# Tuning a nanobody against an anti-sigma factor antagonist

The target is an anti-sigma factor antagonist from Streptomycetaceae, and the binder is a 115-residue nanobody.

Target sequence: MSPLSLTHRDTAAGPVLLVAGELDFVHAAELRRQVEGLVLHAGQCLVLDLSGVEFCDSTGITALLAARQHALAAEAEVVLAAVPAHLERILTIVGLVQVFTLRATAEDT

Starting nanobody: QLQLVESGGGLVQAGGSMRLSCAASRNVADMVLGWHRQAPGKQRELVAKIFLEFPTYADSVKGRFTISRDNTKNTVYLQMNSLKVEDTAVYYCAALNIGTGHTYWGQGTQVTVSS

Backbone model:
Amino acid sequence: MSPLSLTHRDTAAGPVLLVAGELDFVHAAELRRQVEGLVLHAGQCLVLDLSGVEFCDSTGITALLAARQHALAAEAEVVLAAVPAHLERILTIVGLVQVFTLRATAEDT
Amino acid sequence: QLQLVESGGGLVQAGGSMRLSCAASRNVADMVLGWHRQAPGKQRELVAKIFLEFPTYADSVKGRFTISRDNTKNTVYLQMNSLKVEDTAVYYCAALNIGTGHTYWGQGTQVTVSS
Repeated sequence: MSPLSLTHRDTAAGPVLLVAGELDFVHAAELRRQVEGLVLHAGQCLVLDLSGVEFCDSTGITALLAARQHALAAEAEVVLAAVPAHLERILTIVGLVQVFTLRATAEDT
Repeated sequence: QLQLVESGGGLVQAGGSMRLSCAASRNVADMVLGWHRQAPGKQRELVAKIFLEFPTYADSVKGRFTISRDNTKNTVYLQMNSLKVEDTAVYYCAALNIGTGHTYWGQGTQVTVSS
């Protein structure tokens, strides 16, 4: 399992954050810290590209919810992009699939 | 290693209300807590579950039942309003460990709704 790696880029529609590796008890705080440092404007969209996530536990899910709260507080949207099958199963089990907006790719329409 | 103890069941008239409680023997804040029920001759079915602050309900109970939790007491509740005869069942508390996939079950409490 790879340690968490976060890569950030800005687009006109909002920030895109590539999340790779282990999103778990040890690493989730770094995701929260980086999201809290993002500047979001109303009408923008925070995209979390989850294509590289190898593992996620309840602490990782809490960090995804915190990212959603950050976007909502800025009157922005959040999108989970390219969610791996194992993570989508976890989101289903915990009852959060309908809470998030899921998209097949990190790219815009 | 985790024990779940239900309470609050019994006999109630249709249209009435009842509140079930389930006390866990240890911290369950990071688990999916829920209530399932099994009527005679039927399979056990999910009634409601809750993870953190996010509940999910079966269609048959939406608007009538409310699941909630109190993490300071390691307890999950099911408030059942507008009860119907078809709600008659044994109600089981459940806790799911997401990491292991293991579900812990209580012994169940009987709810009987009379017309």

The site is largely helical and rich in hydrophobic side chains, including the target's I61, L65, I90, I93, V94, L96 and V99. A target loop adds F55, C56 and the acidic D57, followed by polar S58. Numbering runs sequentially along each chain and follows no antibody scheme.

All structures and outcomes here come from computation, not from experiment. Each design applies one or more substitutions to the working design, meaning the best one so far.

## Design 1: F54L

After F54L, the binder is predicted to hold the target far more loosely than the starting nanobody does. In CDR2, F54 rests against the target's L65, L96 and V99, whereas the leucine version cannot be placed on the target with confidence. Leucine is hydrophobic too, so it may be the ring's reach and broad face that matter. F54 stays.

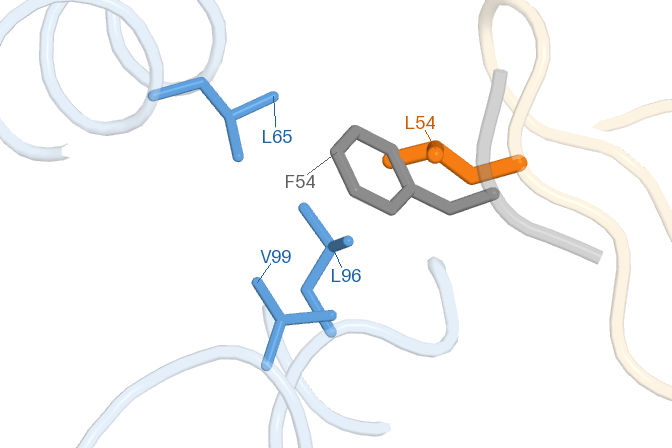
F54L beside the target's L65, L96 and V99, with the old side chain in gray, the new one in orange and target residues in blue. In every panel, a dashed line is a polar contact in that particular model; the discussion ignores those that don't recur across predictions.

## Design 2: V32A

According to the prediction, V32A makes the binder worse at holding the target. This CDR1 valine sits against the target's V94, which alanine only grazes. The binder's K49 and I98 pick up contacts with the target's I93 and D57, respectively, but these apparently fail to make up for the lost packing. The valine is kept.

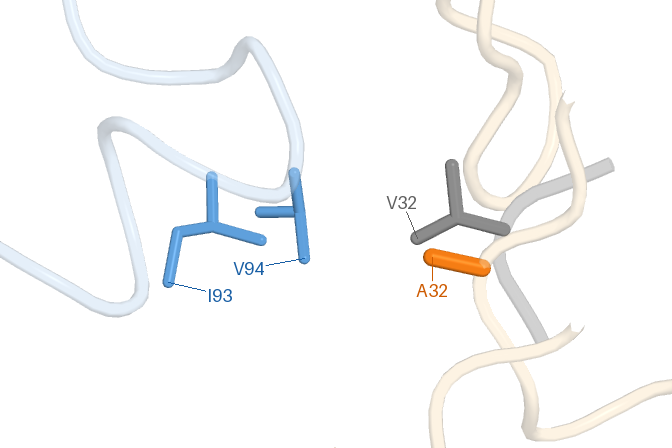
V32A with the target's I93 and V94.

## Design 3: K49L

The K49L variant shows greatly reduced predicted binding. K49, in CDR2, donates a hydrogen bond to the backbone of the target's I93. Leucine's side chain cannot do that, which may be why no reliable complex emerges. The substitution is dropped.

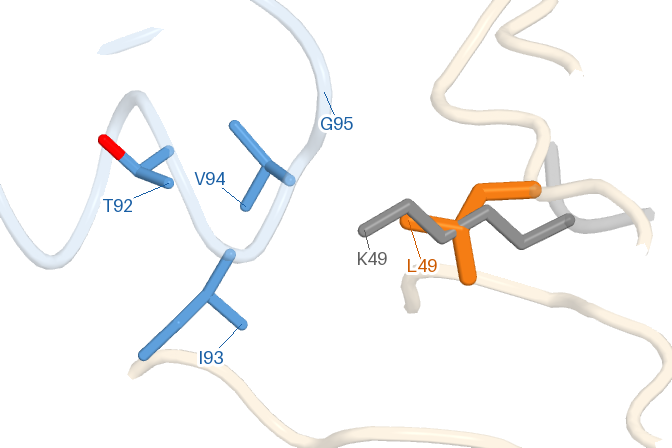
K49L near the target's T92, I93, V94 and G95.

## Design 4: D30R+V32K

The D30R+V32K variant is expected to lose a great deal of affinity. In CDR1, D30 only brushes the target's S58, while V32 meets its V94. With both replaced, the binder has no dependable position. A charged lysine facing a hydrophobic surface is a plausible cause, though the arginine could contribute. Neither is kept.

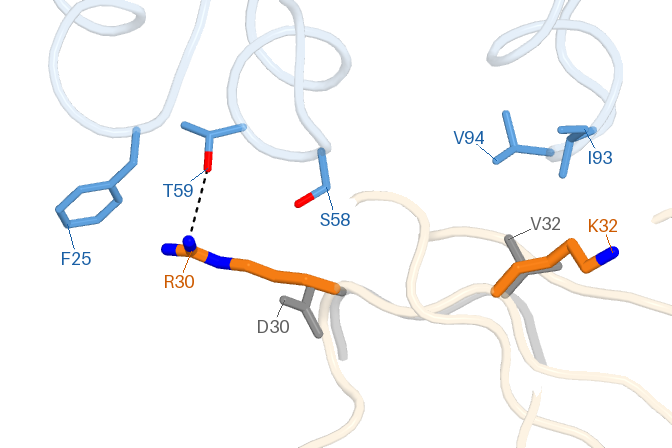
D30R+V32K with the target's F25, S58, T59, I93 and V94.

## Design 5: P55I+L96F

The predicted affinity of P55I+L96F is higher than that of the working design. In CDR3, the binder's L96 hardly reaches the target's I93, but phenylalanine packs against it. Binder position 55, in CDR2, makes no lasting contact before or after. Elsewhere, the binder's I98 gains contact with the target's D57, and its F51 loses contact with the target's L96.

The larger ring probably covers I93 better, although removing a proline could also help by changing CDR2's backbone. Both substitutions enter the working design.

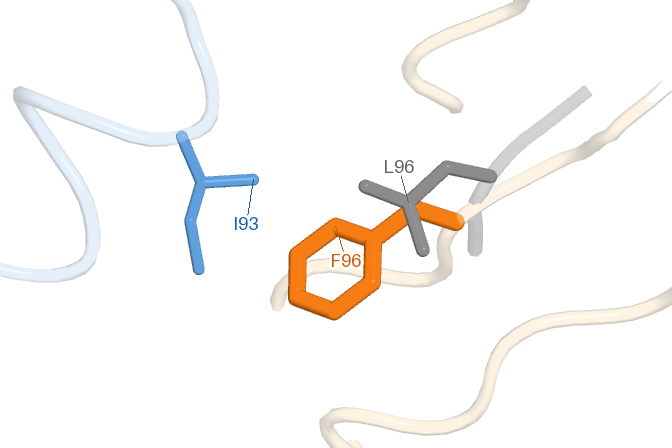
The binder's L96F beside the target's I93.

## Design 6: I98L

Judged against the new working design, the I98L variant's modelled hold is far looser. Both versions of this CDR3 residue touch the target's D57, S58, I90 and V94, so the contacts do not explain the loss. Isoleucine branches closer to the backbone than leucine, and that shape may suit the site or the loop better. I98 stays.

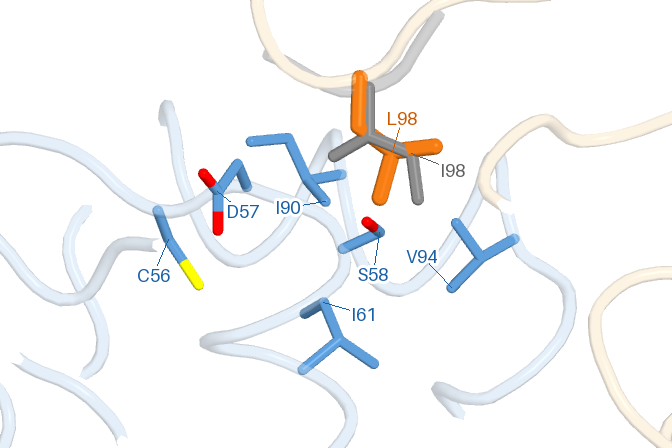
I98L among the target's C56, D57, S58, I61, I90 and V94.

## Design 7: F54Y+G99E

After F54Y+G99E, the binder is expected to grip more loosely than the working design. Tyrosine keeps F54's contacts with the target's L65, L96 and V99, but brings a hydroxyl to an oily patch. In CDR3, G99 skims the target's F55, C56 and D57, while glutamate presses against F55 and D57, putting two negative charges close together. Either change could be costly, and both are discarded.

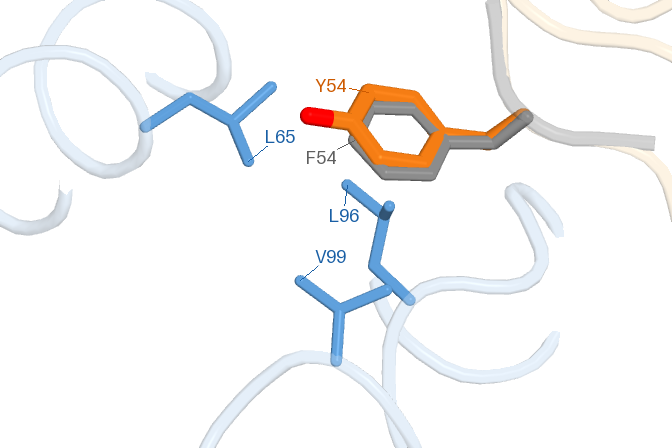
F54Y with the target's L65, L96 and V99.

## Design 8: I98Y+G99V

The prediction is that I98Y+G99V makes the binder much worse at holding the target. I98 normally nestles among the target's D57, S58, I90 and V94, with G99 lightly touching the target's loop. The variant yields no trustworthy arrangement. Enlarging two neighbors may crowd CDR3, and losing glycine may restrict its backbone. The working design is unchanged.

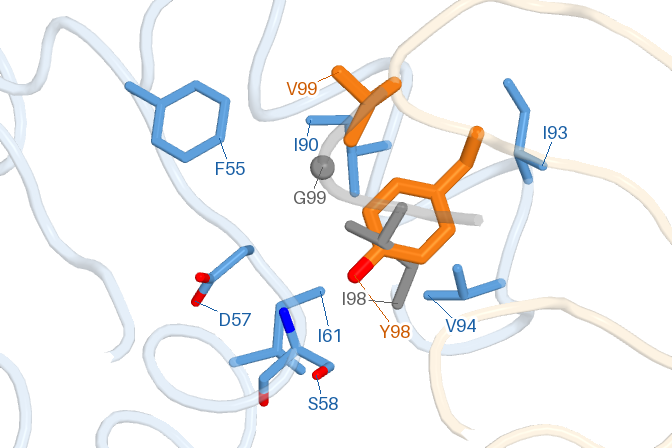
I98Y+G99V with the target's F55, D57, S58, I61, I90, I93 and V94.

## Design 9: F54H+G99A

The F54H+G99A variant shows reduced binding in the model. Of F54's target partners, the smaller, more polar histidine keeps L96 and loses L65 and V99. Alanine at binder position 99 makes only glancing contact, much like glycine, and the binder's F51 regains the target's L96. Thinner packing at position 54 is a likely cause, though the pair is not separated. Neither carries forward.

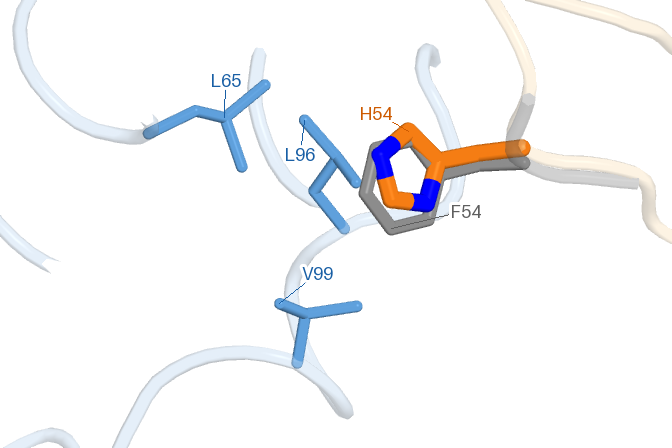
F54H beside the target's L65, L96 and V99.

## Design 10: K49M

The K49M variant is predicted to lose affinity. In the working design, K49 hydrogen-bonds to the backbone of the target's T92 and I93. Methionine instead lies against the target's L96, and the binder sits differently. A long, flexible side chain seems insufficient without lysine's amino group, so K49 remains.

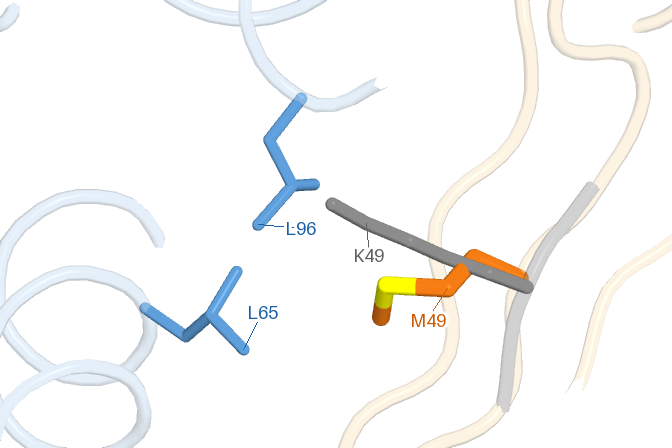
K49M with the target's L65 and L96, showing the old binder overlaid on the new pose.

## Design 11: F51I+I98Y

Compared with the working design, F51I+I98Y has a far lower computed affinity. F51 in CDR2 contacts the target's S58, I61 and V94, and the binder's I98 shares S58 and V94 with it. Replacing both leaves the binder's placement uncertain. I98Y has now appeared in two large losses, but never alone, so its share is unknown. Both substitutions are set aside.

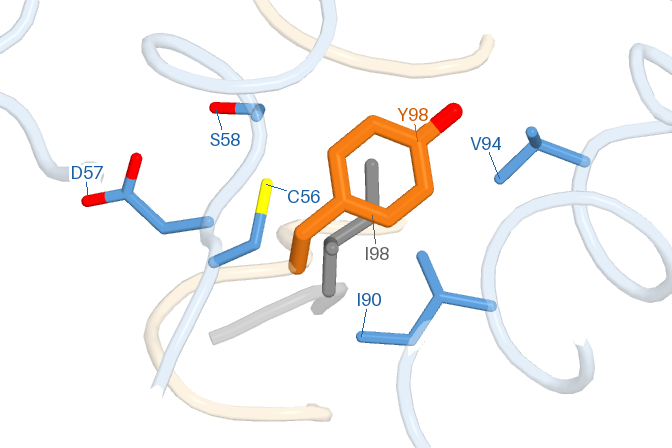
I98Y with the target's C56, D57, S58, I90 and V94.

## Design 12: V32D+F96L

Next to the working design, the V32D+F96L variant's predicted hold is much looser. The binder's V32 and F96 cover the target's V94 and I93, respectively, and without them no convincing complex forms. Aspartate would put a charge against a nonpolar surface, while F96L restores a leucine that scarcely reached I93. Both could hurt, and neither is kept.

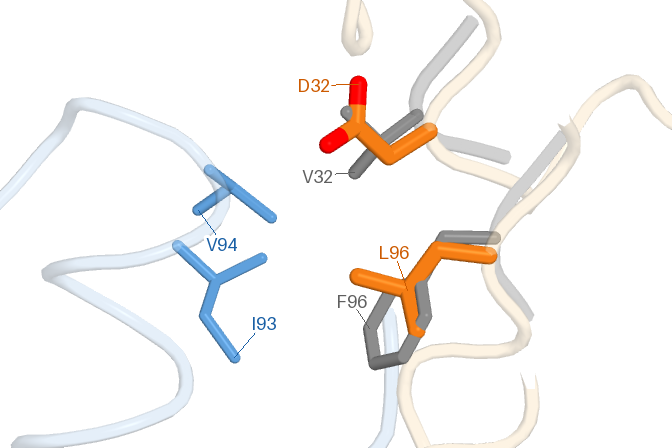
V32D+F96L beside the target's I93 and V94.

## Design 13: T103W

After T103W, the binder is predicted to hold on more tightly than the working design does. Threonine at this CDR3 position has no consistent target contact, but tryptophan reaches the target's I93. Its large ring probably buries more of a hydrophobic side chain that the binder's F96 already touches. Made alone, T103W earns the credit and joins the working design.

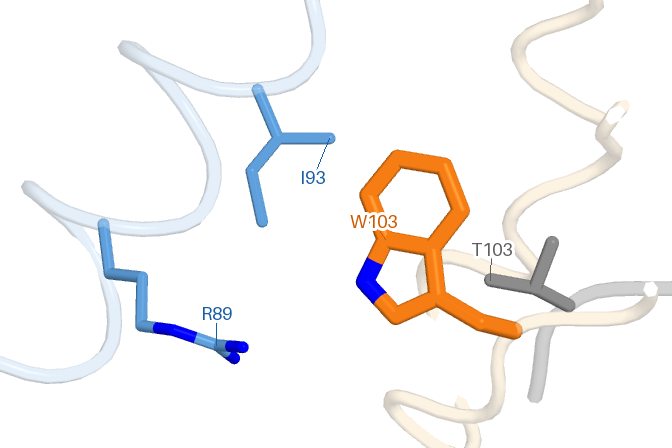
T103W with the target's R89 and I93.

## Design 14: F96D

According to the model, F96D makes the binder far worse at holding the target. Phenylalanine lies against the target's I93, while the short, charged aspartate makes only faint contact. This single substitution supports the idea that binder position 96 needs hydrophobic bulk. F96 stays.

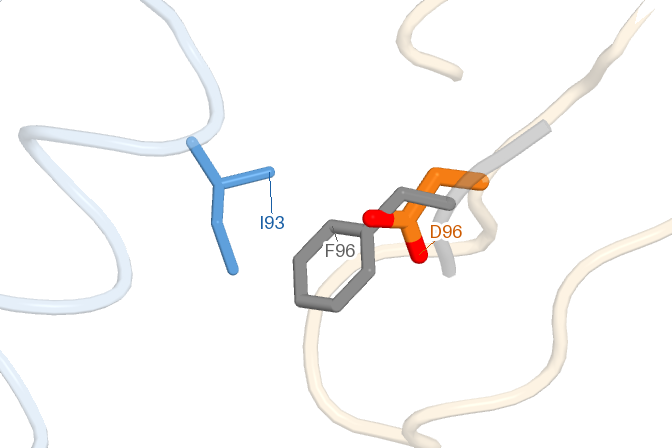
F96D beside the target's I93.

## Design 15: K49E

The K49E variant shows sharply reduced predicted binding. Lysine's hydrogen bonds to the backbone of the target's T92 and I93 disappear, and glutamate merely brushes I93, V94 and G95. Backbone carbonyls pair with donors, and a carboxylate is an acceptor, which likely explains the mismatch. The binder's I98 gains contact with the target's I61, but K49E is dropped.

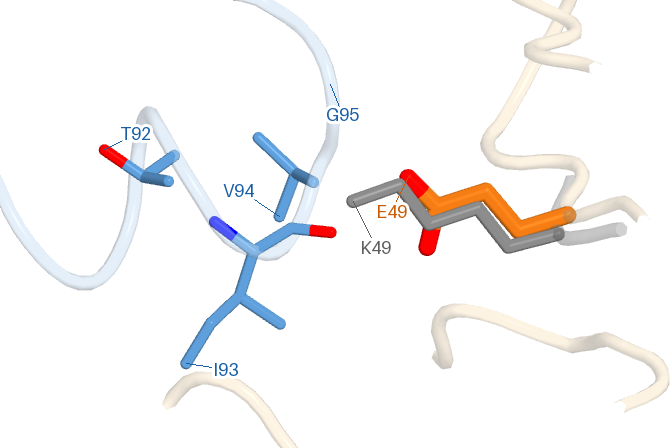
K49E near the target's T92, I93, V94 and G95.

## Design 16: K49L+F51Y

The K49L+F51Y variant is expected to lose much of its affinity. Leucine touches the target's I93 but gives up lysine's backbone hydrogen bonds. Tyrosine keeps F51's contacts with the target's I61 and V94 and loses S58. Since K49L alone was very damaging in an earlier background, this says little about F51Y. Neither is adopted.

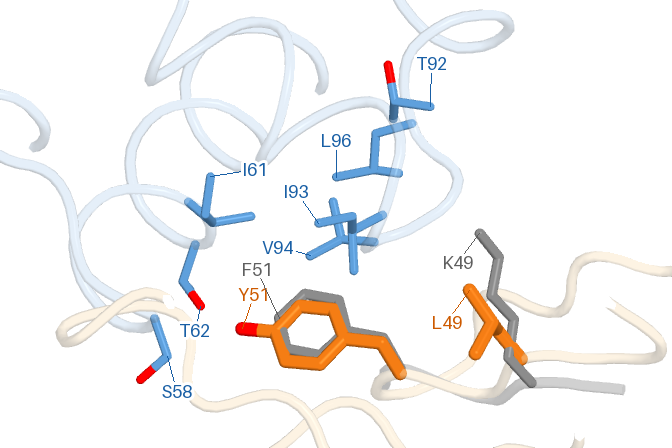
K49L+F51Y with the target's S58, I61, T62, T92, I93, V94 and L96.

## Design 17: V32L+T100S

The computed affinity of V32L+T100S is higher than the working design's. Leucine keeps valine's contact with the target's V94 and extends to I93, while the binder's F51 regains the target's L96. Position 100 in CDR3 has no stable contact as either threonine or serine. Extra packing by leucine is the likelier explanation and fits the loss with V32A, though an indirect effect of T100S remains possible. Both are kept.

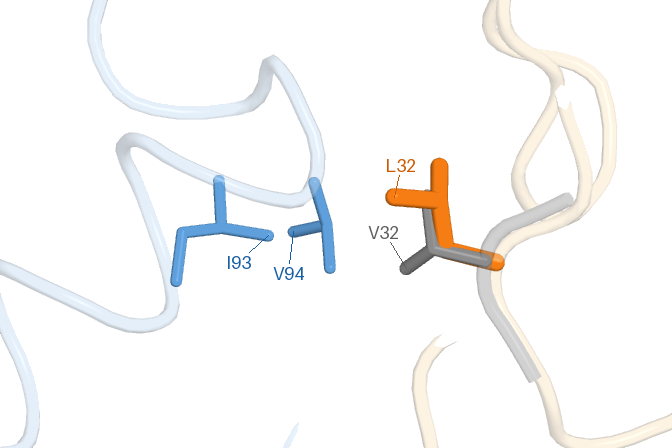
V32L beside the target's I93 and V94.

## The final design

Design 17 is the best overall, carrying V32L+P55I+L96F+T100S+T103W. It is predicted to bind far better than the starting nanobody, and its interface is modelled with confidence.

Final sequence: QLQLVESGGGLVQAGGSMRLSCAASRNVADMLLGWHRQAPGKQRELVAKIFLEFITYADSVKGRFTISRDNTKNTVYLQMNSLKVEDTAVYYCAAFNIGSGHWYWGQGTQVTVSS

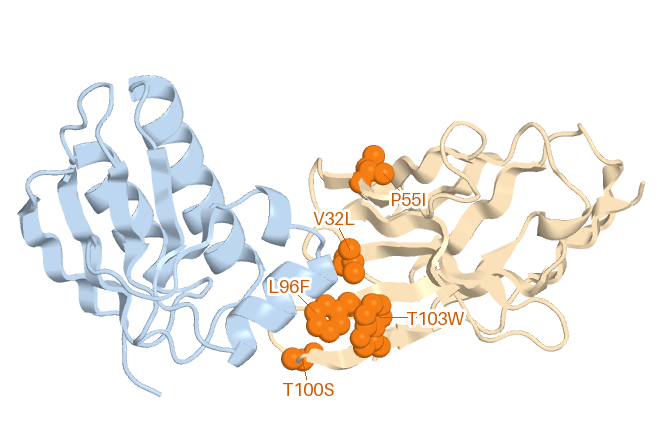
The whole final complex, with the target in pale blue, the binder in pale orange and side chains that differ from the start as orange spheres.

## What this target wants from a binder

The predictions favor generous hydrophobic cover over the target's I93 and V94. Leucine at binder position 32 spans both, and the aromatic F96 and W103 add to the packing on I93. Beside them, the binder's K49 donates a hydrogen bond to the target's backbone, and leucine, methionine and glutamate all fare worse in its place.

The binder's F54 suits the patch formed by the target's L65, L96 and V99. Its F51 lies across the target's S58, I61, V94 and L96, although alternatives there appear only in paired substitutions. Binder position 98 favors isoleucine, with even leucine predicted to be much weaker.

The predictions argue against shrinking the hydrophobic side chains at binder positions 32, 54 and 96, or putting a charge at 96. More tentatively, because the evidence comes from pairs, they also discourage charge at 32, polar rings at 54 and anything larger than glycine at 99.